User: The target is a chemotaxis sensory transducer from Clostridia, possibly a single domain of it.

Target sequence: MSDFMTSAQDFSKRRVQLAYLDITEQETELMAAHKDLFIKEAERVVEGFYQHLLNFSYLKELIEKHSTVEKLKGVQKRYFISLCDPLDHAYIETRLAIGKKHQQIGLYPKWYMGAYQIYHSEIQRILAEHHGAGTEAYKQALEAFMKRINLDMQLAIENYILDQLQQLISFQQDIGSVAEIIDDIAEQTNMLSLNASIEAARAGDHGRTFAVVAQEVRKLAERSSQSARDIAKMVSSNQEAIEKMKKSSEE

Starting nanobody, numbered sequentially: QVQLQESGGGLVQAGGSLRLSCAASGSVGLIKSTGWYRQAPGKLRELVAAISSGGGLSYADSVKGRFTISRDNAKNTVYLQMNSLKAEDTAVYYCNADVYEELFVFPYWGQGTQVTVSS

Co-folded model of the target and the binder:
Amino acid sequence: MSDFMTSAQDFSKRRVQLAYLDITEQETELMAAHKDLFIKEAERVVEGFYQHLLNFSYLKELIEKHSTVEKLKGVQKRYFISLCDPLDHAYIETRLAIGKKHQQIGLYPKWYMGAYQIYHSEIQRILAEHHGAGTEAYKQALEAFMKRINLDMQLAIENYILDQLQQLISFQQDIGSVAEIIDDIAEQTNMLSLNASIEAARAGDHGRTFAVVAQEVRKLAERSSQSARDIAKMVSSNQEAIEKMKKSSEE
Amino acid sequence: QVQLQESGGGLVQAGGSLRLSCAASGSVGLIKSTGWYRQAPGKLRELVAAISSGGGLSYADSVKGRFTISRDNAKNTVYLQMNSLKAEDTAVYYCNADVYEELFVFPYWGQGTQVTVSS
Repeated sequence: MSDFMTSAQDFSKRRVQLAYLDITEQETELMAAHKDLFIKEAERVVEGFYQHLLNFSYLKELIEKHSTVEKLKGVQKRYFISLCDPLDHAYIETRLAIGKKHQQIGLYPKWYMGAYQIYHSEIQRILAEHHGAGTEAYKQALEAFMKRINLDMQLAIENYILDQLQQLISFQQDIGSVAEIIDDIAEQTNMLSLNASIEAARAGDHGRTFAVVAQEVRKLAERSSQSARDIAKMVSSNQEAIEKMKKSSEE
Repeated sequence: QVQLQESGGGLVQAGGSLRLSCAASGSVGLIKSTGWYRQAPGKLRELVAAISSGGGLSYADSVKGRFTISRDNAKNTVYLQMNSLKAEDTAVYYCNADVYEELFVFPYWGQGTQVTVSS
């Protein structure tokens, strides 16, 4: 499978994920019917969201480094409202991309995942106020949105896992490249020590001490070459194991 | 912020060709990707082809080898060349752009253009 998008196997993975969460097509219409409510409430929700986040210096510093609270409130409103959007391939792709962007700025998963609790609490309040707590309409809407939040959380963390596995693959490739360089240096050192042994032999008694040093350098070169080859074997084995983990995490 | 206008749809005989165009206008932020989706009646909207800002290409298995996505950066336009069209290619085709906006990514959509492949 050379292309990622819309393959039967890739979409089949998402169908299993959605089925496990018991997400149904009927909920799409139910959630879409709340879009005007979410638009109406978005300002209040986002104000409270950032009021909470700014109590934590780690998050405040991260926001100030990469954006501003004013700019983020606008896009956060759009994100909140988009929870009412149809659940399709495009929804999933943009959610994965949002998670990747937050990972790239160094936001630890506990903060990203924990922020969804703020949405859980706000959605619970909004739906209770709109439908009345304890009604069937409230229960059905809350269940649908909580399943969507759970899905969004899963999609957010997926990029952290896959990016870490890819970084491990790249690190193994770098180690393998260094091992190859060490092997080449060891082979050159071995040849130089051979040449030194030859010159020591030509010098007769005058080269005796030099010959001993040349032999010790040759032994060191051979040990270095063997160590580099052992590293290359470990790299190859590690890369196989990481690829198996990567395939398993994509199931 | 970003506005997308599709053109080039229509009725075509099986085995024929069409070229779809999508012109982007408005405030173009940092674009992650542009591409084409399609939706047949009673089905979910599915990706057909996409091109990333770095030039990486993606195709659905069902269209690979028959469809080609390309981009003209000077015109802010993305094309979908559709060859060897089949009846199952009948759908509304939507242009899409995924745009980075502050730590978020949002999809933008055109209104869609109908492609109908007759036997």

Expert: The structures here are models, so every effect on binding is a prediction, not a measurement.

User: What does Leu103Tyr do in the nanobody's CDR3?

Expert: Predicted affinity is much lower. Leu103 rests against target Leu72 and Ile105, and its backbone hydrogen-bonds to target His102. Tyrosine keeps Ile105 and gains hydrogen bonds to target His66, but loses the other two contacts. The larger, polar ring probably fits this hydrophobic spot poorly.

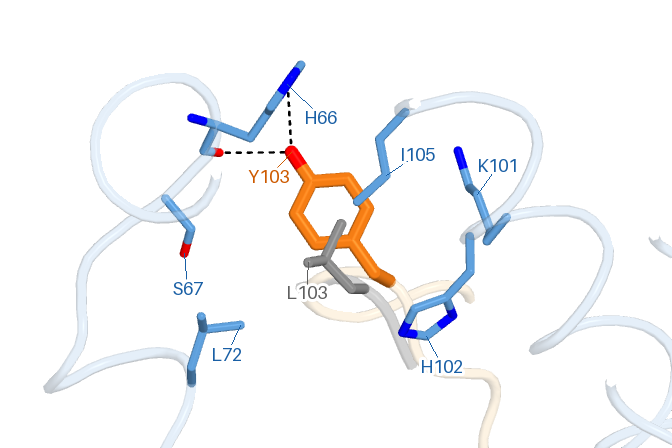
Leu103Tyr near target His66, Leu72 and Ile105, with the old side chain gray, the new one orange and target residues blue. These views use one predicted model apiece and draw its polar contacts as dashes; the text follows the consensus of the predictions, so the two can differ.

User: And Phe106Asp, in the same loop?

Expert: It lowers predicted affinity sharply. Phe106 lies against target Val75, Arg78 and Tyr79, while the mutant has no reliable pose. Aspartate could in principle pair with the arginine, but likely cannot replace the ring's broad nonpolar surface.

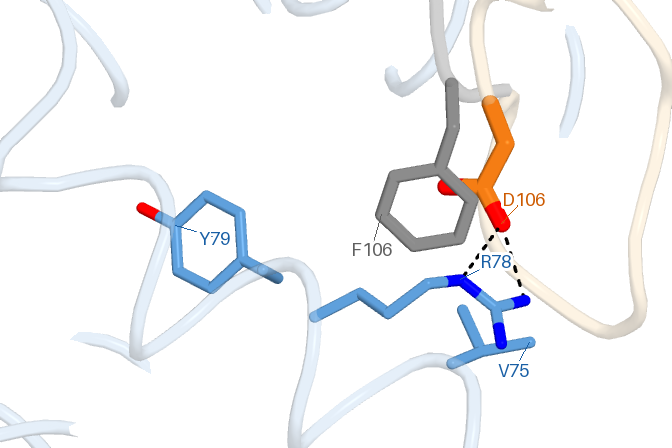
Phe106Asp near target Val75, Arg78 and Tyr79.

User: What about Phe104Tyr/Phe106Tyr?

Expert: Predicted affinity is far lower. Phe104, also in CDR3, nestles among target Val75, Gln76, Tyr79, Ile98 and His102, and the mutant cannot be placed with confidence. Burying a hydroxyl without a partner may be costly, though either replacement could be responsible.

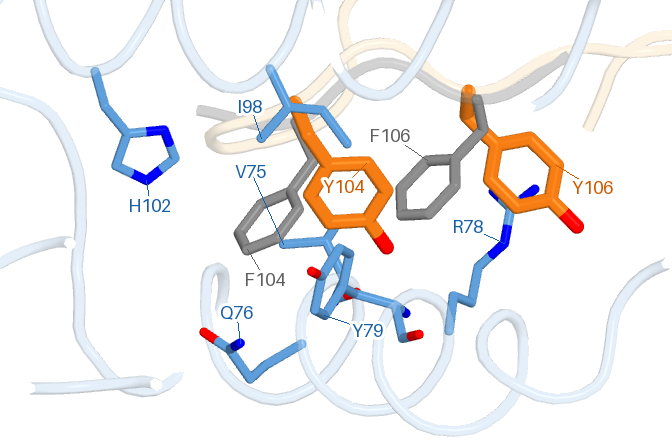
Phe104Tyr/Phe106Tyr laid onto the earlier pose, near target Val75, Tyr79 and Ile98.

User: How does Tyr59Lys/Phe106Trp fare?

Expert: This mutant has much lower predicted affinity. Its pose is uncertain, and Tyr59 in CDR2 has no stable target contact to lose. Tryptophan may crowd the site Phe106 fills, but the lysine's share is unknown.

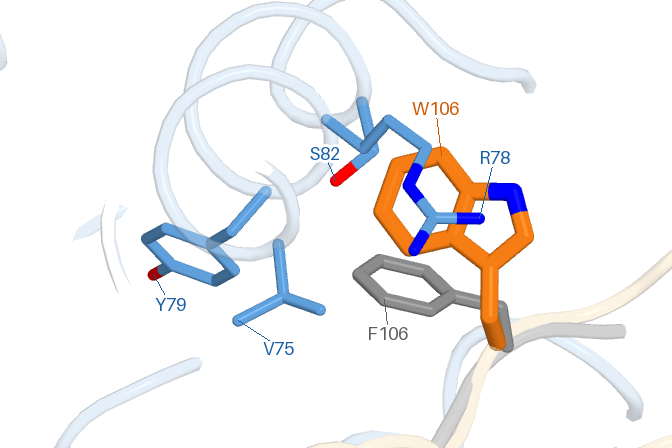
Phe106Trp near target Val75, Arg78 and Tyr79.

User: What happens with Tyr100Arg/Leu103Val?

Expert: Predicted affinity falls a long way, and no clear binding mode emerges. Tyr100 in CDR3 has no persistent contact at this stage. Valine may be too short to reach target Leu72 and Ile105 as leucine does, or arginine may be unwelcome near target Lys101.

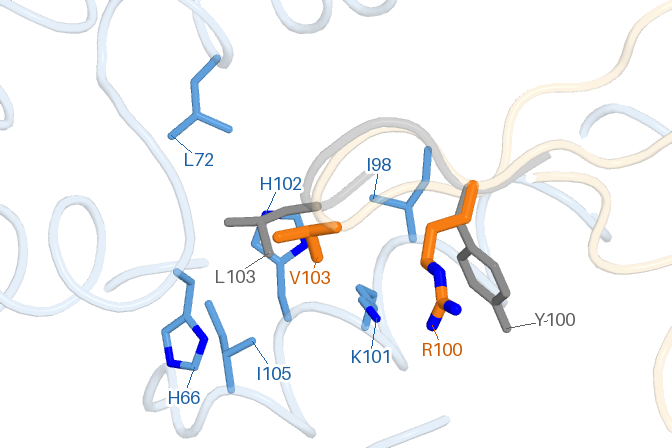
Tyr100Arg/Leu103Val laid onto the earlier pose, near target Leu72, Lys101 and Ile105.

User: And Glu101Asp in CDR3?

Expert: Predicted affinity is lower. Glu101 forms a salt bridge with target Arg78, whereas aspartate, one carbon shorter, only leans on target Val75. The pose shifts and framework Arg45 pairs with target Asp88, apparently without making up the loss. Reach seems to matter as well as charge.

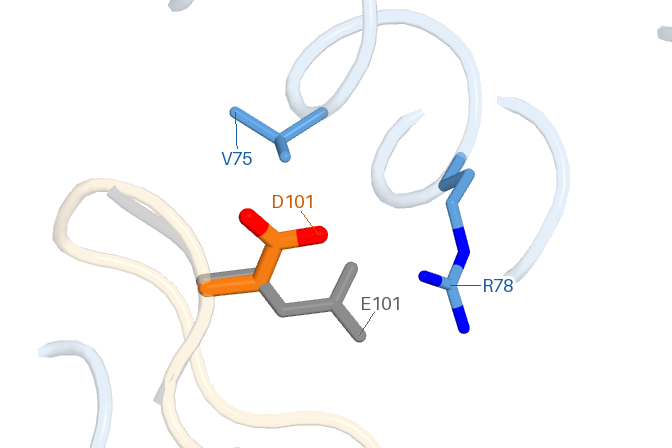
Glu101Asp near target Val75 and Arg78.

User: What does Tyr59Arg/Phe104Glu give?

Expert: Much lower predicted affinity, with no dependable pose. Tyr59 has no lasting contact, so the likelier cause is trading Phe104 for a charge in the largely hydrophobic pocket around target Val75, Tyr79 and Ile98. The pair does not prove that.

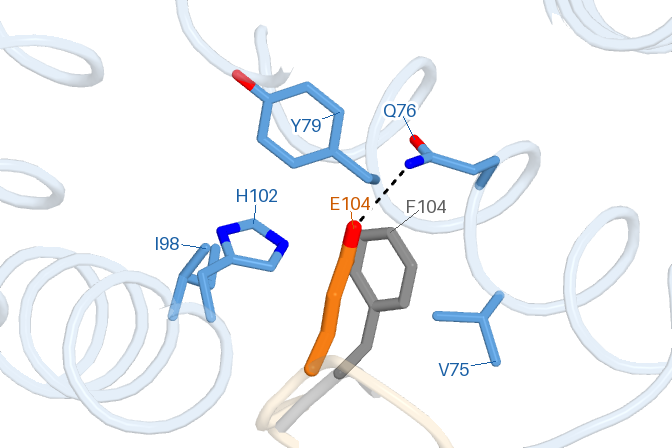
Phe104Glu near target Val75, Tyr79 and Ile98.

User: How about Leu57Ile/Glu101Pro?

Expert: Predicted affinity drops steeply, and the complex is unresolved. Leu57 in CDR2 makes no regular target contact. Proline removes the carboxylate that pairs with target Arg78 and restricts the CDR3 backbone, making it the more plausible cause.

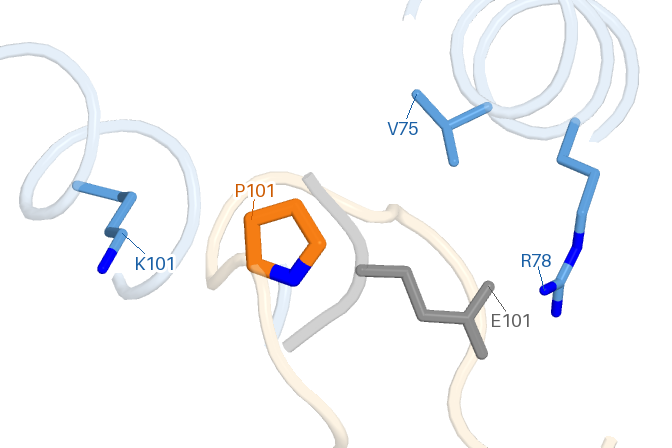
Glu101Pro laid onto the earlier pose, near target Val75 and Arg78.

User: And Tyr100Pro/Leu103Phe?

Expert: Here predicted affinity is far lower, with no trustworthy pose. Phenylalanine may be too bulky for leucine's place beside target Leu72 and Ile105, and proline may distort the loop. Their effects cannot be separated.

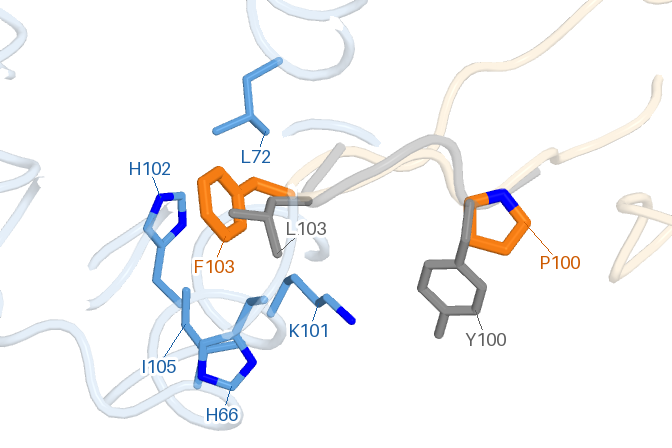
Tyr100Pro/Leu103Phe near target Leu72, His102 and Ile105.

User: What comes of Gly56Glu/Leu57Ile in CDR2?

Expert: Predicted affinity is higher, making this the best design so far, and both replacements carry forward. Neither original residue holds onto the target. Glu56 now hydrogen-bonds to target Ser2 and touches Phe4, while Ile57 still has no stable contact. Nanobody Ser33 and Ser52 also meet target Phe4, and nanobody Ala50 meets target Met5. Engaging this N-terminal segment probably explains the gain, though neither replacement is tested alone.

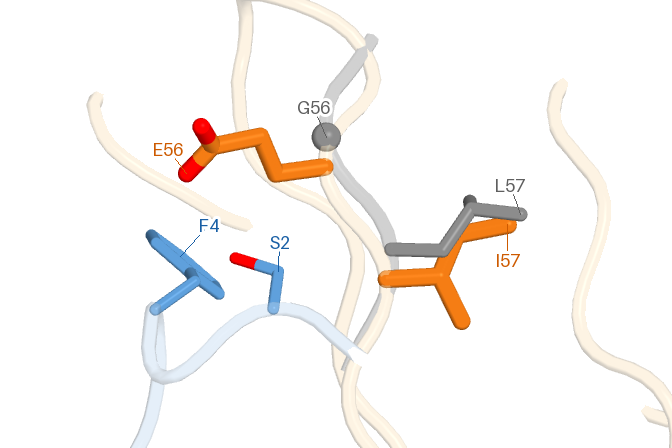
Gly56Glu/Leu57Ile near target Ser2 and Phe4.

User: On that design, what does Glu56Leu/Phe106Tyr do?

Expert: It makes predicted affinity much lower and leaves the pose in doubt. Leucine cannot make Glu56's side-chain hydrogen bond to target Ser2, and tyrosine adds a hydroxyl near target Val75, Arg78 and Tyr79. Either could contribute.

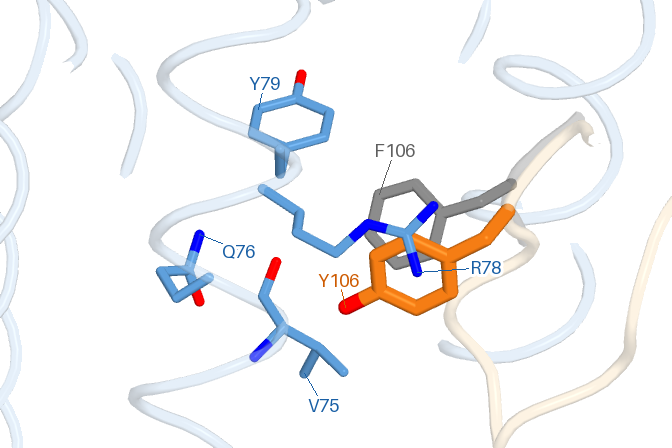
Phe106Tyr laid onto the earlier pose, near target Val75, Arg78 and Tyr79.

User: What about Asp98Leu in CDR3?

Expert: Predicted affinity is higher, so Leu98 joins Glu56 and Ile57 in the best design so far. Asp98 only grazes target Thr94, whereas leucine settles against target Glu93. Removing a negative charge beside that glutamate and adding nonpolar surface plausibly both help, even though framework Leu47 loses a contact with target Met5.

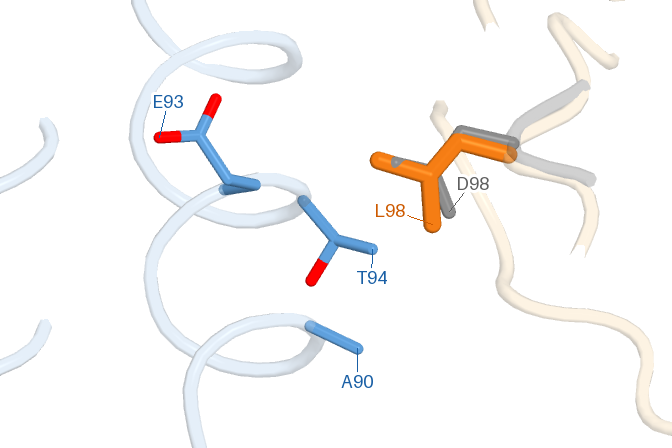
Asp98Leu near target Ala90, Glu93 and Thr94.

User: And Glu56Arg/Pro107Ala?

Expert: Predicted affinity is about unchanged, so neither replacement is kept. Position 56 trades target Ser2 for Met5. In CDR3, Pro107 sits against target Thr94, while alanine just brushes it and Ala90. Nanobody Lys32 gains a salt bridge to target Glu93, and nanobody Ser52 a hydrogen bond to target Asp3. Gains and losses may cancel.

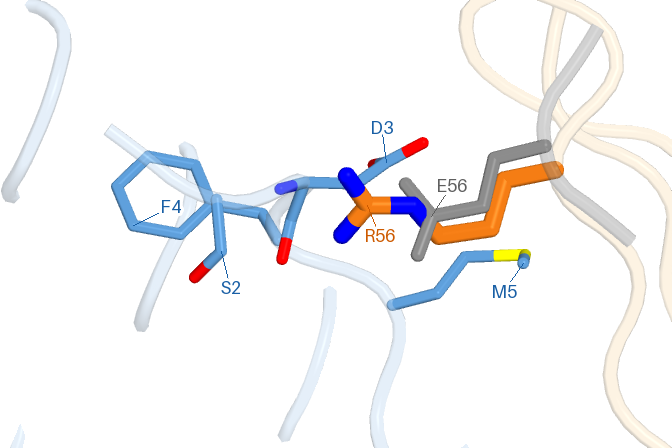
Glu56Arg near target Ser2, Asp3, Phe4 and Met5.

User: How does Ser33Lys/Pro107Thr compare?

Expert: Predicted affinity is much lower. Lys33 in CDR1 keeps serine's contact with target Phe4 and adds a salt bridge to Glu93, while Thr107 keeps target Thr94 and adds Ala90. Neighboring nanobody Lys32 loses target Ala97, but the contacts do not explain so large a drop.

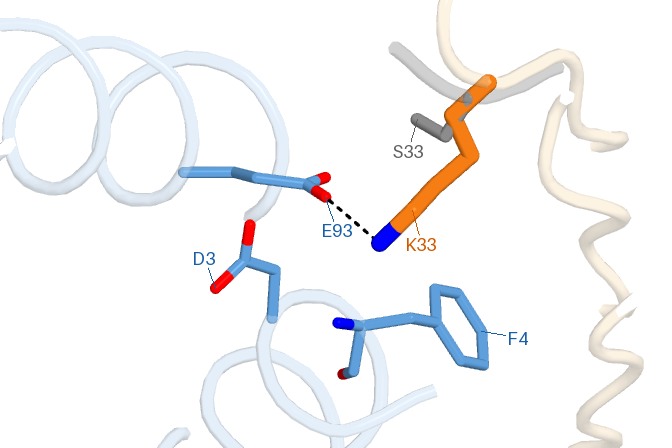
Ser33Lys near target Asp3, Phe4 and Glu93.

User: What happens with Leu98Ile/Phe106Pro?

Expert: The result is far lower predicted affinity and no convincing pose. Proline removes the ring that covers target Val75 and Arg78 and may bend CDR3. Isoleucine, branching closer to the backbone, may also sit differently against target Glu93.

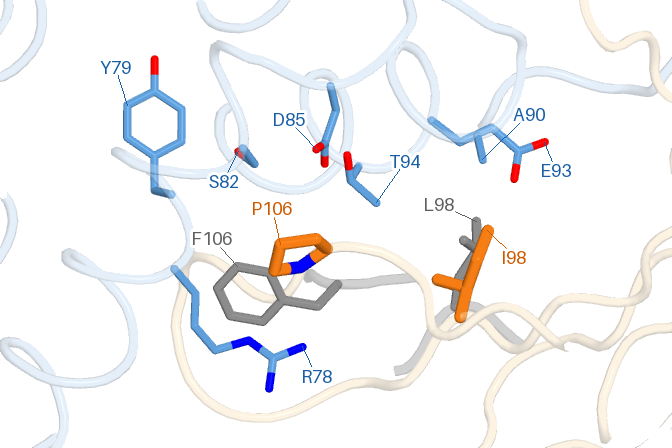
Leu98Ile/Phe106Pro near target Arg78, Tyr79 and Glu93.

User: And Phe106Trp alone?

Expert: Predicted affinity is lower. In the best design so far, Phe106 touches target Val75 and Arg78. Tryptophan keeps both and adds Tyr79, and nanobody Glu101 gains a contact with target Val75. These additions do not account for the decline; the bigger ring may simply fit less comfortably.

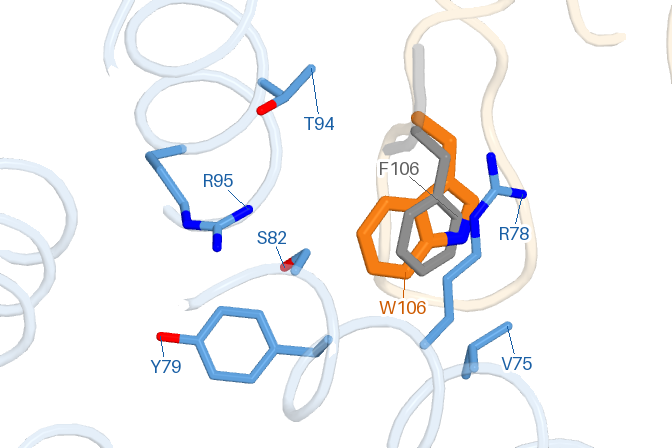
Phe106Trp near target Val75, Arg78 and Tyr79.

User: Which design is best overall?

Expert: The one carrying Gly56Glu/Leu57Ile/Asp98Leu, with a confidently modeled interface and much higher predicted affinity than the starting nanobody.

Its sequence: QVQLQESGGGLVQAGGSLRLSCAASGSVGLIKSTGWYRQAPGKLRELVAAISSGGEISYADSVKGRFTISRDNAKNTVYLQMNSLKAEDTAVYYCNALVYEELFVFPYWGQGTQVTVSS

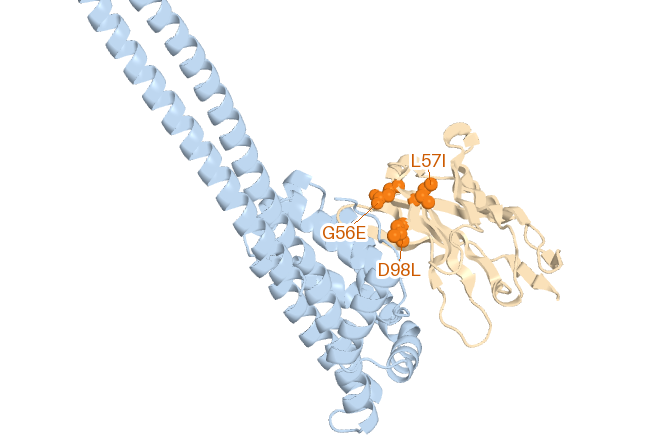
The final complex, with the target pale blue, the nanobody pale orange and side chains that differ from the start as orange spheres.

User: What does this target want from a binder?

Expert: The predictions favor a hydrophobic CDR3 fitted closely to the target's helices. That means leucine at 103 against target Leu72 and Ile105, phenylalanine at 104 among target Val75, Tyr79 and Ile98, and phenylalanine at 106 over target Val75 and Arg78. Every mutant altering these positions has lower predicted affinity, though 104 changes only in pairs. Position 101 favors glutamate, long enough to reach target Arg78, and 98 favors leucine over aspartate beside target Glu93.

Around this core, contact with the target's N-terminal segment appears useful, with Glu56 and possibly arginine at that position. Nanobody Glu102, Val105 and Tyr108 and framework Tyr37, Arg45, Leu47 and Trp109 also contact the target, but remain untested.

The predictions argue against charges or larger rings in the hydrophobic core, a shorter acid at 101 and, less certainly, new prolines in CDR3. Extra hydrogen bonds or salt bridges do not by themselves ensure higher predicted affinity.